The target is an IS200/IS605 family transposase from Acidobacteriota.

Target sequence: MPQSLVKILVHVVFSTKNRVELIHPEIEAGLYAYINGIAENNRSKLIIGNGTPNHGHLLISIGKTIDISDLVGDIKRASSVWMKQHDKAFYWQEGYGAFSIGESQVPKVMKYIAEQKEHHATKDFKDEFLGLLRKYRIEYDERYVWD

Starting binder sequence: DERRRRRMRRIFFEAVDYFQWYRARARENLGGEEAEEAIEELRRELKEVMRELHAEFGGLTEEEFEEFLRLLQ

Here is the predicted structure of the unmutated complex.
């Protein structure tokens, strides 16, 4: 029987709308557990999720039957509904960044994501995100990059 | 403090959950010795990441940390 032999790992990054600090420590664990549930419903797996009050990082093993835009869309849509039960003014930004990684990079990316609160003690999200876009050589339109 | 402890516990549970998910898939798809070699490689890598985070951030006692390492068996 033929097999589709696929391993796709993606580092996904997005903020709350206008980077408003809404992801408080008390609800953060629930948010990432909920996101993992959404990923599993889409035959994908959240390897690690972490962030700060204004943004999140996800490392995801993407299932072979879904594309990244559908998966991220489902994650943002459903987690936004979940977050609004805690704060009715909650919105994600409309966009996101997504960066493919190799299996050998998993430990390094997991550590980077685990260290988000420490990393952002001195650096803001915008500097981090533009750095990632430069690292992965992604062109962007300055009018829309923060949407 | 207690916030640091909760954060480290959450991150380590995520790592354990991923390991258990991977282990089941590897045994299902690879089978036999190849599956067990892949599982051991991931176990080793995750333990290394967890040790680095534990040393850097603390938040857990050594006993609590060792309990998480045992969950990667």
């Amino acid at each position: 029987m033929p097999q589709s032999l696929v391993k796709i790992l993606v580092h996904v990054v997005f903020s709350t709308k206008n980077r408003v600090e809404l992801i408080h420590p008390e609800i953060e664990a629930g948010l990432y557990a909920y996101i993992n549930g959404i990923a599993e419903n889409n035959r994908s797996k959240l390897i690690i999720g972490n962030g700060t009050p204004n943004h999140g990082h996800l490392l995801i093993s993407i299932g072979k039957t879904i594309d990244i835009s559908d998966l991220v869309g489902d994650i943002k849509r459903a987690s936004s509904v979940w977050m609004k039960q805690h704060d009715k003014a909650f919105y994600w930004q409309e966009g996101y960044g997504a960066f493919s990684i190799g299996e050998s990079q998993v430990p390094k990316v997991m550590k980077y994501i685990a260290e988000q609160k420490e990393h952002h003690a001195t650096k803001d999200f915008k500097d981090e995100f533009l750095g990632l876009l430069r690292k992965y050589r992604i062109e962007y339109d300055e009018r829309y990059v923060w949407d | 403090d207690e916030r640091r402890r909760r954060r480290m516990r959450r991150i380590f549970f995520e790592a354990v959950d991923y390991f258990q998910w991977y282990r089941a898939r590897a045994r299902e798809n690879l089978g036999g010795e190849e599956a067990e070699e892949a599982i051991e490689e991931l176990r080793r890598e995750l333990k290394e990441v967890m040790r680095e985070l534990h040393a850097e951030f603390g938040g857990l006692t050594e006993e609590e940390f060792e309990e998480f390492l045992r969950l990667l068996q």

All structures here are computed, and every effect comes from comparing predicted interfaces rather than from measurement.

## Phe57Met

The binder's Phe57, in helix 2, rests against target Glu115 and Glu118. Does the Phe57Met variant outperform the starting design in predicted binding?

Prediction: Yes, it outperforms. Met57 keeps both neighbors and also reaches target Ala114, while binder Leu53 gains contact with target Lys111 and Glu115. A flexible side chain probably fits this helical surface better than a rigid ring. This variant becomes the parent sequence, the best design so far and the basis for further changes.

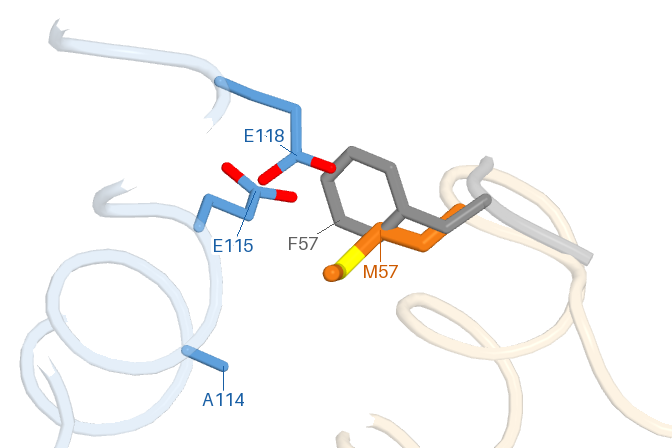
Phe57Met beside target Ala114, Glu115 and Glu118, with the old side chain in gray, the new one in orange and target residues in blue. Throughout, dashed lines are the polar contacts of just the one model drawn; the description keeps to bonds found in a majority of the models.

## Arg6Trp/Tyr18Asn/Leu46Phe

In the binder, Arg6 grazes target Pro25, Tyr18 lies against target Ile47, and Leu46 meets target Met110. Does Arg6Trp/Tyr18Asn/Leu46Phe weaken or strengthen the modelled grip?

Prediction: It weakens it greatly. The binder has no reliable placement, so its new contacts are unknown. Replacing an aromatic ring with a small polar group may cost hydrophobic contact, but any of the changes could be responsible. None is kept.

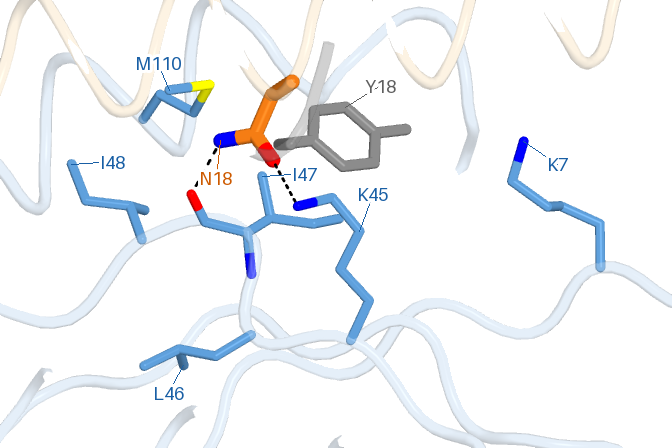
Tyr18Asn with target Lys7, Lys45, Leu46, Ile47, Ile48 and Met110.

## Glu56Lys

Binder Glu56, in helix 2, forms a salt bridge with target Lys111 but sits near the equally negative target Glu115. What happens to predicted binding with Glu56Lys?

Prediction: It improves. Lys56 lies along target Glu115 and forms a salt bridge with it, while binder Glu52 now contacts target Lys111. Reversing the charge probably turns a repulsion into an attraction without leaving that lysine unpartnered. Lys56 joins the parent sequence.

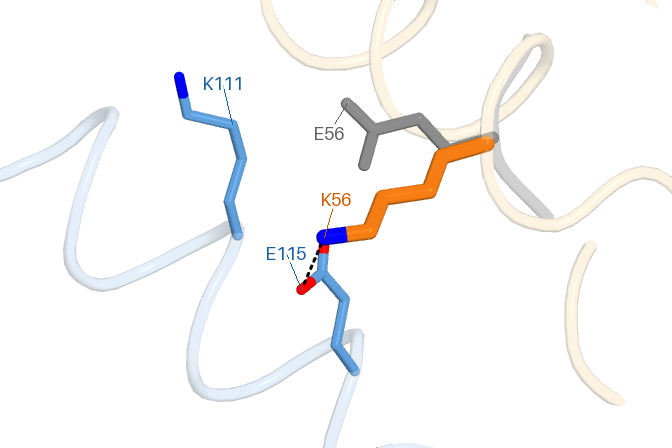
Glu56Lys with target Lys111 and Glu115.

## Arg7Gln/Ala15Gly/Leu53Gln

Binder Arg7 touches target Lys117 and pairs with Glu118. Binder Ala15 skims target Met110, and binder Leu53 covers target Lys111, Ala114 and Glu115. After Arg7Gln/Ala15Gly/Leu53Gln, is the binder expected to bind more or less avidly?

Prediction: Much less avidly, it seems. Both glutamines make only glancing contact, Gly15 makes nothing lasting, and binder Met57 loses target Ala114. Reduced nonpolar packing and glycine's tendency to loosen a helix are plausible causes, though neither is isolated. The parent sequence stays.

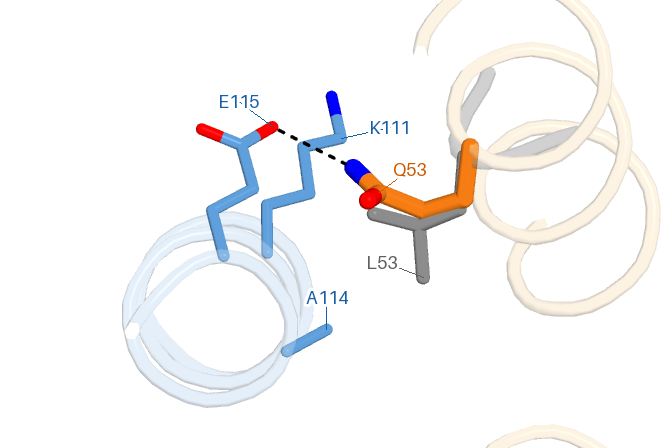
Leu53Gln with target Lys111, Ala114 and Glu115.

## Arg7His

Binder Arg7, in helix 1, lies against the like-charged target Lys117 and forms a salt bridge with target Glu118. Does Arg7His outperform the parent sequence in predicted binding?

Prediction: No, they perform about alike. His7 only brushes target Glu28, Asn50 and Ala114, but binder Arg4 takes over the bridge to target Glu118, which may offset the loss. The change is not kept.

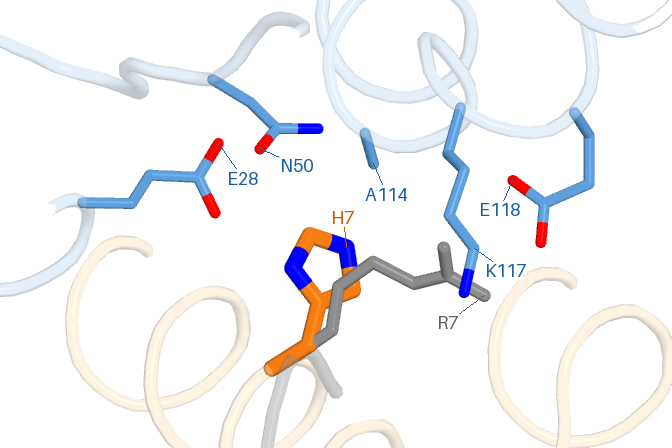
Arg7His with target Glu28, Asn50, Ala114, Lys117 and Glu118.

## Asp17Phe/Tyr18Ile/Glu52Tyr

Binder Asp17 hydrogen-bonds to target Asn36 and pairs with Lys45, close to the negative Glu40. Binder Tyr18 contacts target Ile47, and binder Glu52 pairs with target Lys111. Does Asp17Phe/Tyr18Ile/Glu52Tyr weaken or strengthen the computed grip?

Prediction: It weakens it greatly, and the binder docks differently. Phe17 meets target Lys7; Ile18 meets target Leu9, Ile47, Glu103 and Val106; and Tyr52 hydrogen-bonds to target Glu115. The lost charge pairs and tyrosine ring may all have helped hold the earlier orientation. The variant is dropped.

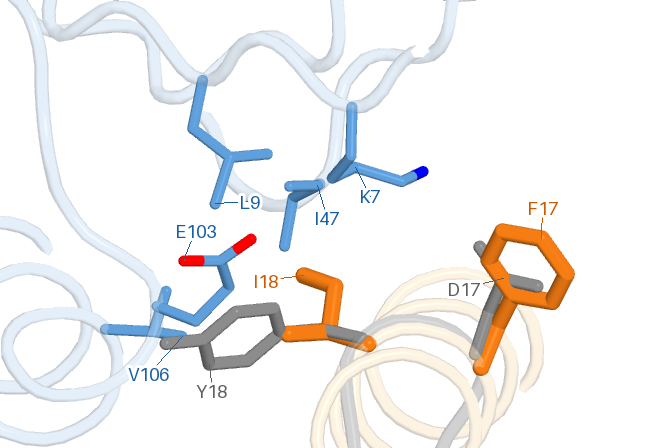
Tyr18Ile and Asp17Phe with target Lys7, Leu9, Ile47, Glu103 and Val106, the old binder superimposed on the new pose.

## Tyr18Leu

Binder Tyr18, in helix 1, rests on Ile47 in a target strand. What happens to predicted binding with Tyr18Leu alone?

Prediction: Binding gets much weaker. The binder shifts, placing Leu18 against target Lys7, Leu9 and Val106. Binder Arg10 finds other partners but loses its salt bridge with target Glu28. Hydrophobicity alone seems insufficient here, and tyrosine's particular shape may set the binder's position. Tyr18 stays.

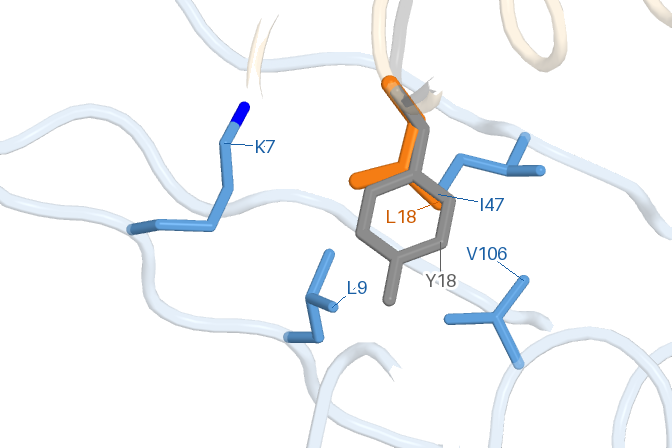
Tyr18Leu with target Lys7, Leu9, Ile47 and Val106, the old binder superimposed on the new pose.

## Ile11Met

Binder Ile11, in helix 1, sits against target Ala114. After Ile11Met, is the binder expected to bind more or less avidly?

Prediction: Less avidly, it seems. Met11 reaches target Ile48 and Asn50 as well as Ala114, but binder Met57 loses target Ala114 and Glu115, and binder Glu14 stops packing against target Gly49. The longer side chain may gain its contacts by displacing its neighbors. Ile11 stays.

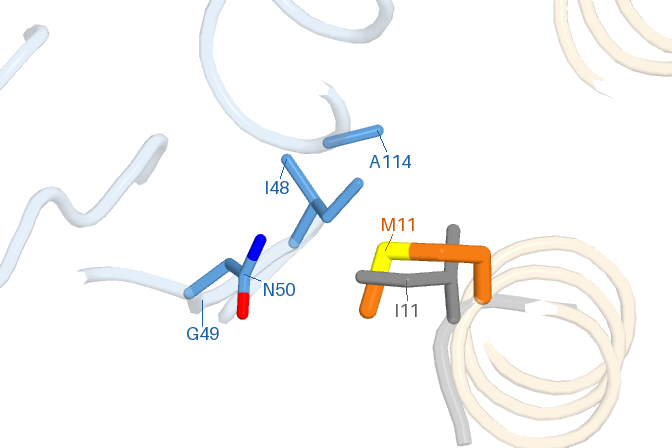
Ile11Met with target Ile48, Gly49, Asn50 and Ala114.

## Arg10Asn/Tyr18Trp/Leu46Phe

Binder Arg10 lies over target Glu28 and Ala29, pairs with Glu28, and hydrogen-bonds to Asn50 and the Gly49 backbone. Binder Tyr18 and Leu46 touch target Ile47 and Met110, respectively. Does Arg10Asn/Tyr18Trp/Leu46Phe outperform the parent sequence in predicted binding?

Prediction: No, it underperforms by a wide margin. Trp18 contacts target Ile47 and Val106, and Phe46 contacts target Val106, Pro107 and Met110, but Asn10 has no stable partner. Losing arginine's polar network could explain this, as could crowding by the larger rings. None of the changes is kept.

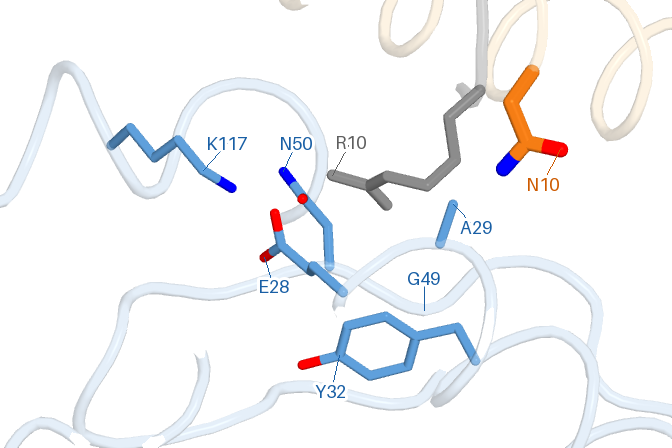
Arg10Asn with target Glu28, Ala29, Tyr32, Gly49, Asn50 and Lys117.

## Glu14Leu

Binder Glu14, in helix 1, lies against target Ile48 and Gly49 and hydrogen-bonds to the Gly49 backbone. Does Glu14Leu weaken or strengthen the modelled grip?

Prediction: It weakens it. Leu14 touches target Asn36, Leu46 and Ile48, but its side chain cannot form a hydrogen bond. The target's backbone probably needs a polar partner here more than extra nonpolar contact. The parent sequence is unchanged.

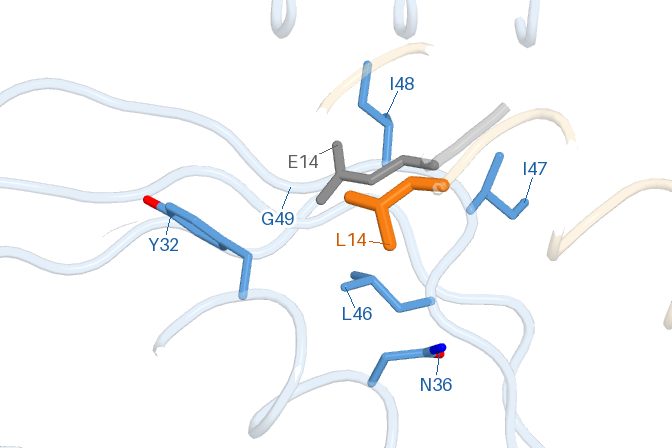
Glu14Leu with target Tyr32, Asn36, Leu46, Ile47, Ile48 and Gly49.

## Ala15Phe

Binder Ala15, in helix 1, only just reaches target Met110. What happens to predicted binding with Ala15Phe?

Prediction: It improves greatly. Phe15 settles against target Ile48 and Met110, and binder Tyr18 gains target Val106 and Met110. The ring probably fills a hydrophobic gap between the target's strand and helix, outweighing some contacts lost elsewhere. Phe15 joins the parent sequence.

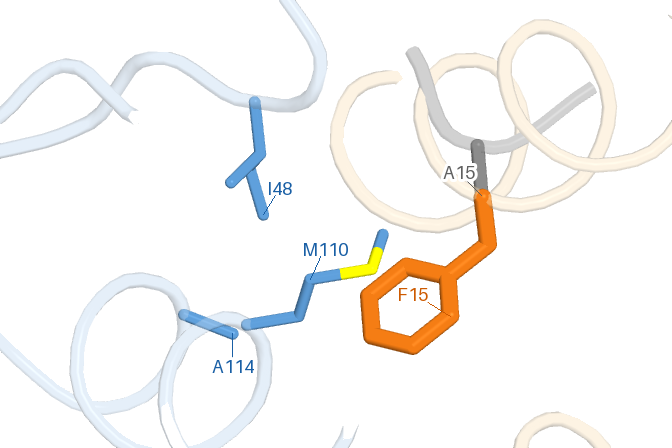
Ala15Phe with target Ile48, Met110 and Ala114.

## Leu46Tyr

Binder Leu46, in helix 2, also contacts target Met110. After Leu46Tyr, is the binder expected to bind more or less avidly?

Prediction: Much less avidly, it seems. Tyr46 touches target Pro107 and Met110, but binder Phe15 loses target Ile48 and binder Tyr18 loses target Met110. Another ring likely overcrowds this cluster, consistent with the poor results of the combinations containing Phe46. Leu46 stays.

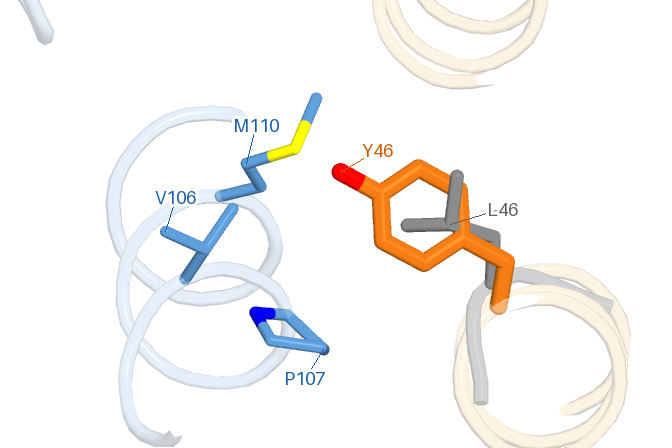
Leu46Tyr with target Val106, Pro107 and Met110.

## Arg7Leu

Binder Arg7 still pairs with target Glu118 while lying against the positive target Lys117. Does Arg7Leu outperform the parent sequence in predicted binding?

Prediction: No, the two are about level. Leu7 keeps the contact with target Lys117 without the charge repulsion, and binder Arg4 again pairs with target Glu118. Arginine appears dispensable at position 7, but the change is not adopted.

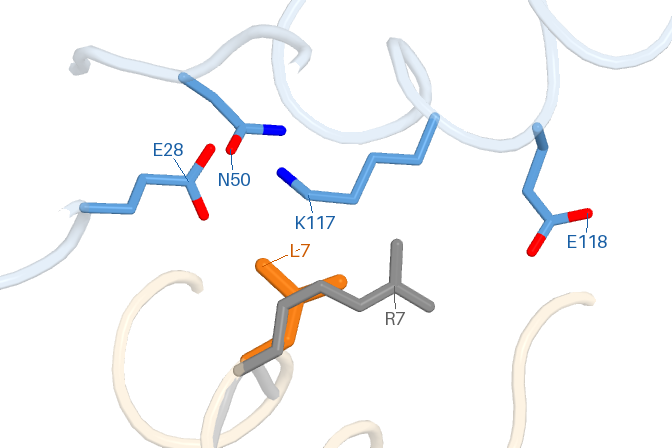
Arg7Leu with target Glu28, Asn50, Lys117 and Glu118.

## Arg7His/Glu14Gln/Met50Leu

Binder Arg7 contacts target Lys117 and Glu118, while binder Glu14 touches target Ile48 and hydrogen-bonds to the Gly49 backbone. Binder Met50, in helix 2, has no lasting target contact. Does Arg7His/Glu14Gln/Met50Leu weaken or strengthen the computed grip?

Prediction: It strengthens it. His7 rests on target Lys117, Gln14 preserves glutamate's contacts, and Leu50 still has no steady target partner. Binder Phe15 additionally reaches target Ala114. A neutral amide may be easier to bury than a charge, or Leu50 may adjust the binder's own packing, but the contacts do not settle which change matters. All three enter the parent sequence.

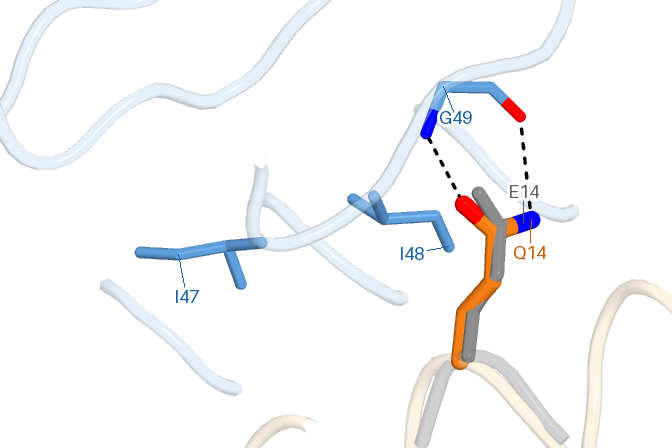
Glu14Gln with target Ile47, Ile48 and Gly49.

## Glu52Met

Binder Glu52, in helix 2, lies along target Lys111 and forms a salt bridge with it. What happens to predicted binding with Glu52Met?

Prediction: Nothing really; it is roughly unchanged. Met52 keeps the packing but gives up the salt bridge. That charge pair may be worth little, or contact with lysine's hydrocarbon stem may compensate. Glu52 stays.

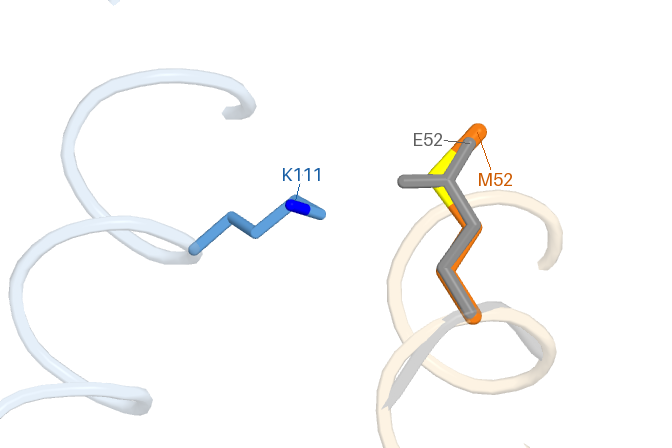
Glu52Met with target Lys111.

## Arg10Tyr/Asp17Glu/Leu46Met

Binder Arg10 links target Glu28, Ala29, Gly49 and Asn50. Binder Asp17 pairs with target Lys45, and binder Leu46 now rests on target Pro107. After Arg10Tyr/Asp17Glu/Leu46Met, is the binder expected to bind more or less avidly?

Prediction: Less avidly, it seems. Tyr10 contacts target Ala29 and Tyr32 and keeps the Gly49 hydrogen bond, but loses the links to Glu28 and Asn50. Glu17 retains its salt bridge, and Met46 moves to target Met110. The reduced network at position 10 is a likely cause, though not an isolated one. The variant is dropped.

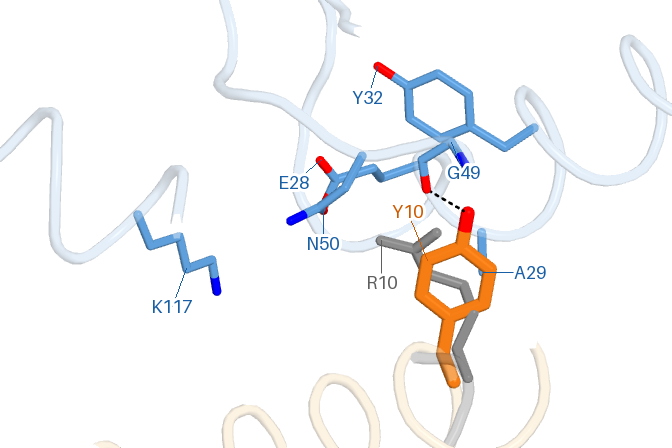
Arg10Tyr with target Glu28, Ala29, Tyr32, Gly49, Asn50 and Lys117.

## Glu52Leu

Binder Glu52 has both packing and a salt bridge with target Lys111. Does Glu52Leu outperform the parent sequence in predicted binding?

Prediction: No, they perform about alike. Like methionine, Leu52 lies against target Lys111 without pairing with its charge, suggesting that packing is enough here. The parent sequence keeps Glu52.

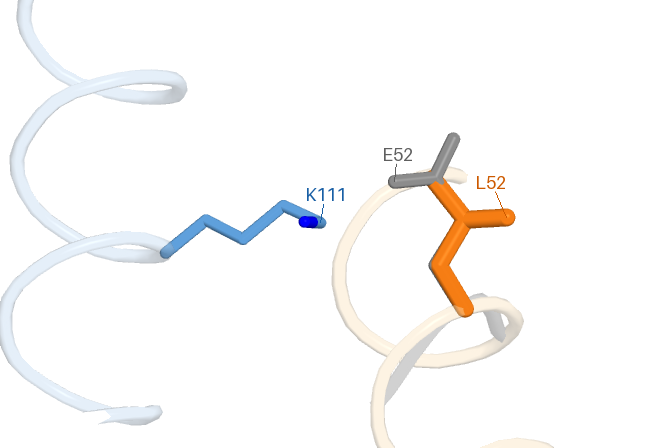
Glu52Leu with target Lys111.

## Lys56Arg

Binder Lys56 forms a salt bridge with target Glu115. Does Lys56Arg weaken or strengthen the modelled grip?

Prediction: Neither; the grip is essentially unchanged. Arg56 makes the same bridge, so the positive charge probably matters more than the group carrying it. Lys56 stays.

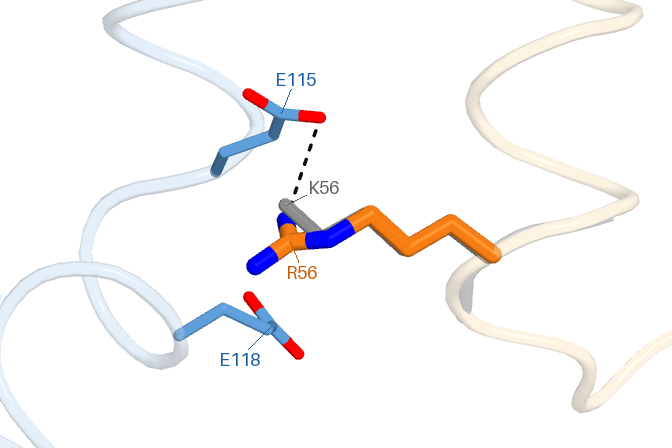
Lys56Arg with target Glu115 and Glu118.

## Arg4Glu/Arg10Gly/Leu53Phe

Binder Arg4 pairs with target Glu118, binder Arg10 links target Glu28, Ala29, Gly49 and Asn50, and binder Leu53 covers target Ala114 and Glu115. What happens to predicted binding with Arg4Glu/Arg10Gly/Leu53Phe?

Prediction: Binding gets much weaker. Neither Glu4 nor Gly10 keeps a stable target contact. Phe53 retains leucine's partners, but binder Phe15 loses target Ala114. Removing the arginines' interactions probably hurts, and glycine may loosen helix 1, though the contributions cannot be separated. The variant is dropped.

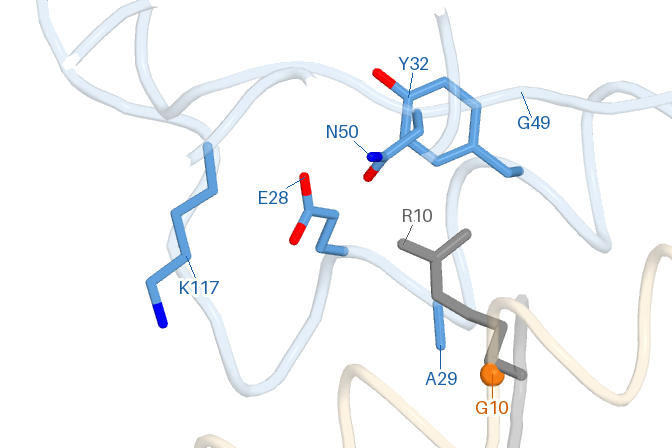
Arg10Gly with target Glu28, Ala29, Tyr32, Gly49, Asn50 and Lys117.

## What does this target want from a binder?

The best design carries Arg7His/Glu14Gln/Ala15Phe/Met50Leu/Glu56Lys/Phe57Met. Its interface is modelled with confidence, and it is predicted to bind far better than the starting design.

Final binder sequence: DERRRRHMRRIFFQFVDYFQWYRARARENLGGEEAEEAIEELRRELKEVLRELHAKMGGLTEEEFEEFLRLLQ

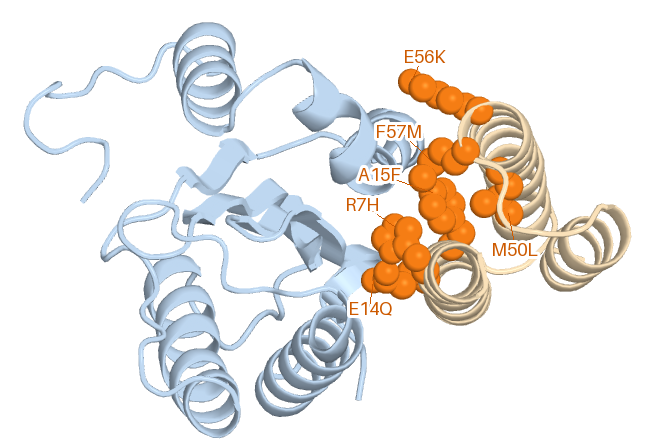
The whole final complex, with the target in pale blue, the binder in pale orange and side chains that differ from the start as orange spheres.

The predictions favor a closely fitted hydrophobic center. Binder Phe15, the largest gain, spans target Ile48, Met110 and Ala114, beside binder Tyr18 on target Ile47, Val106 and Met110. Around these rings, they favor nonpolar side chains of moderate size: binder Ile11 and Leu53 at target Ala114, Leu46 at target Pro107, and Met57 at target Glu118.

Among polar contacts, they favor binder Arg10 reaching target Glu28, Gly49 and Asn50, although it is only ever replaced alongside other changes. Binder position 14 appears to need a hydrogen-bonding group for the target's Gly49 backbone, and position 56 a positive charge for target Glu115. Binder positions 7 and 52 are more tolerant.

The predictions argue against replacing binder Tyr18, adding a ring at position 46, putting methionine at 11 or leucine at 14, and facing target Glu115 with a negative charge. Added reach tends to fare poorly when neighboring residues lose their own hold on the target.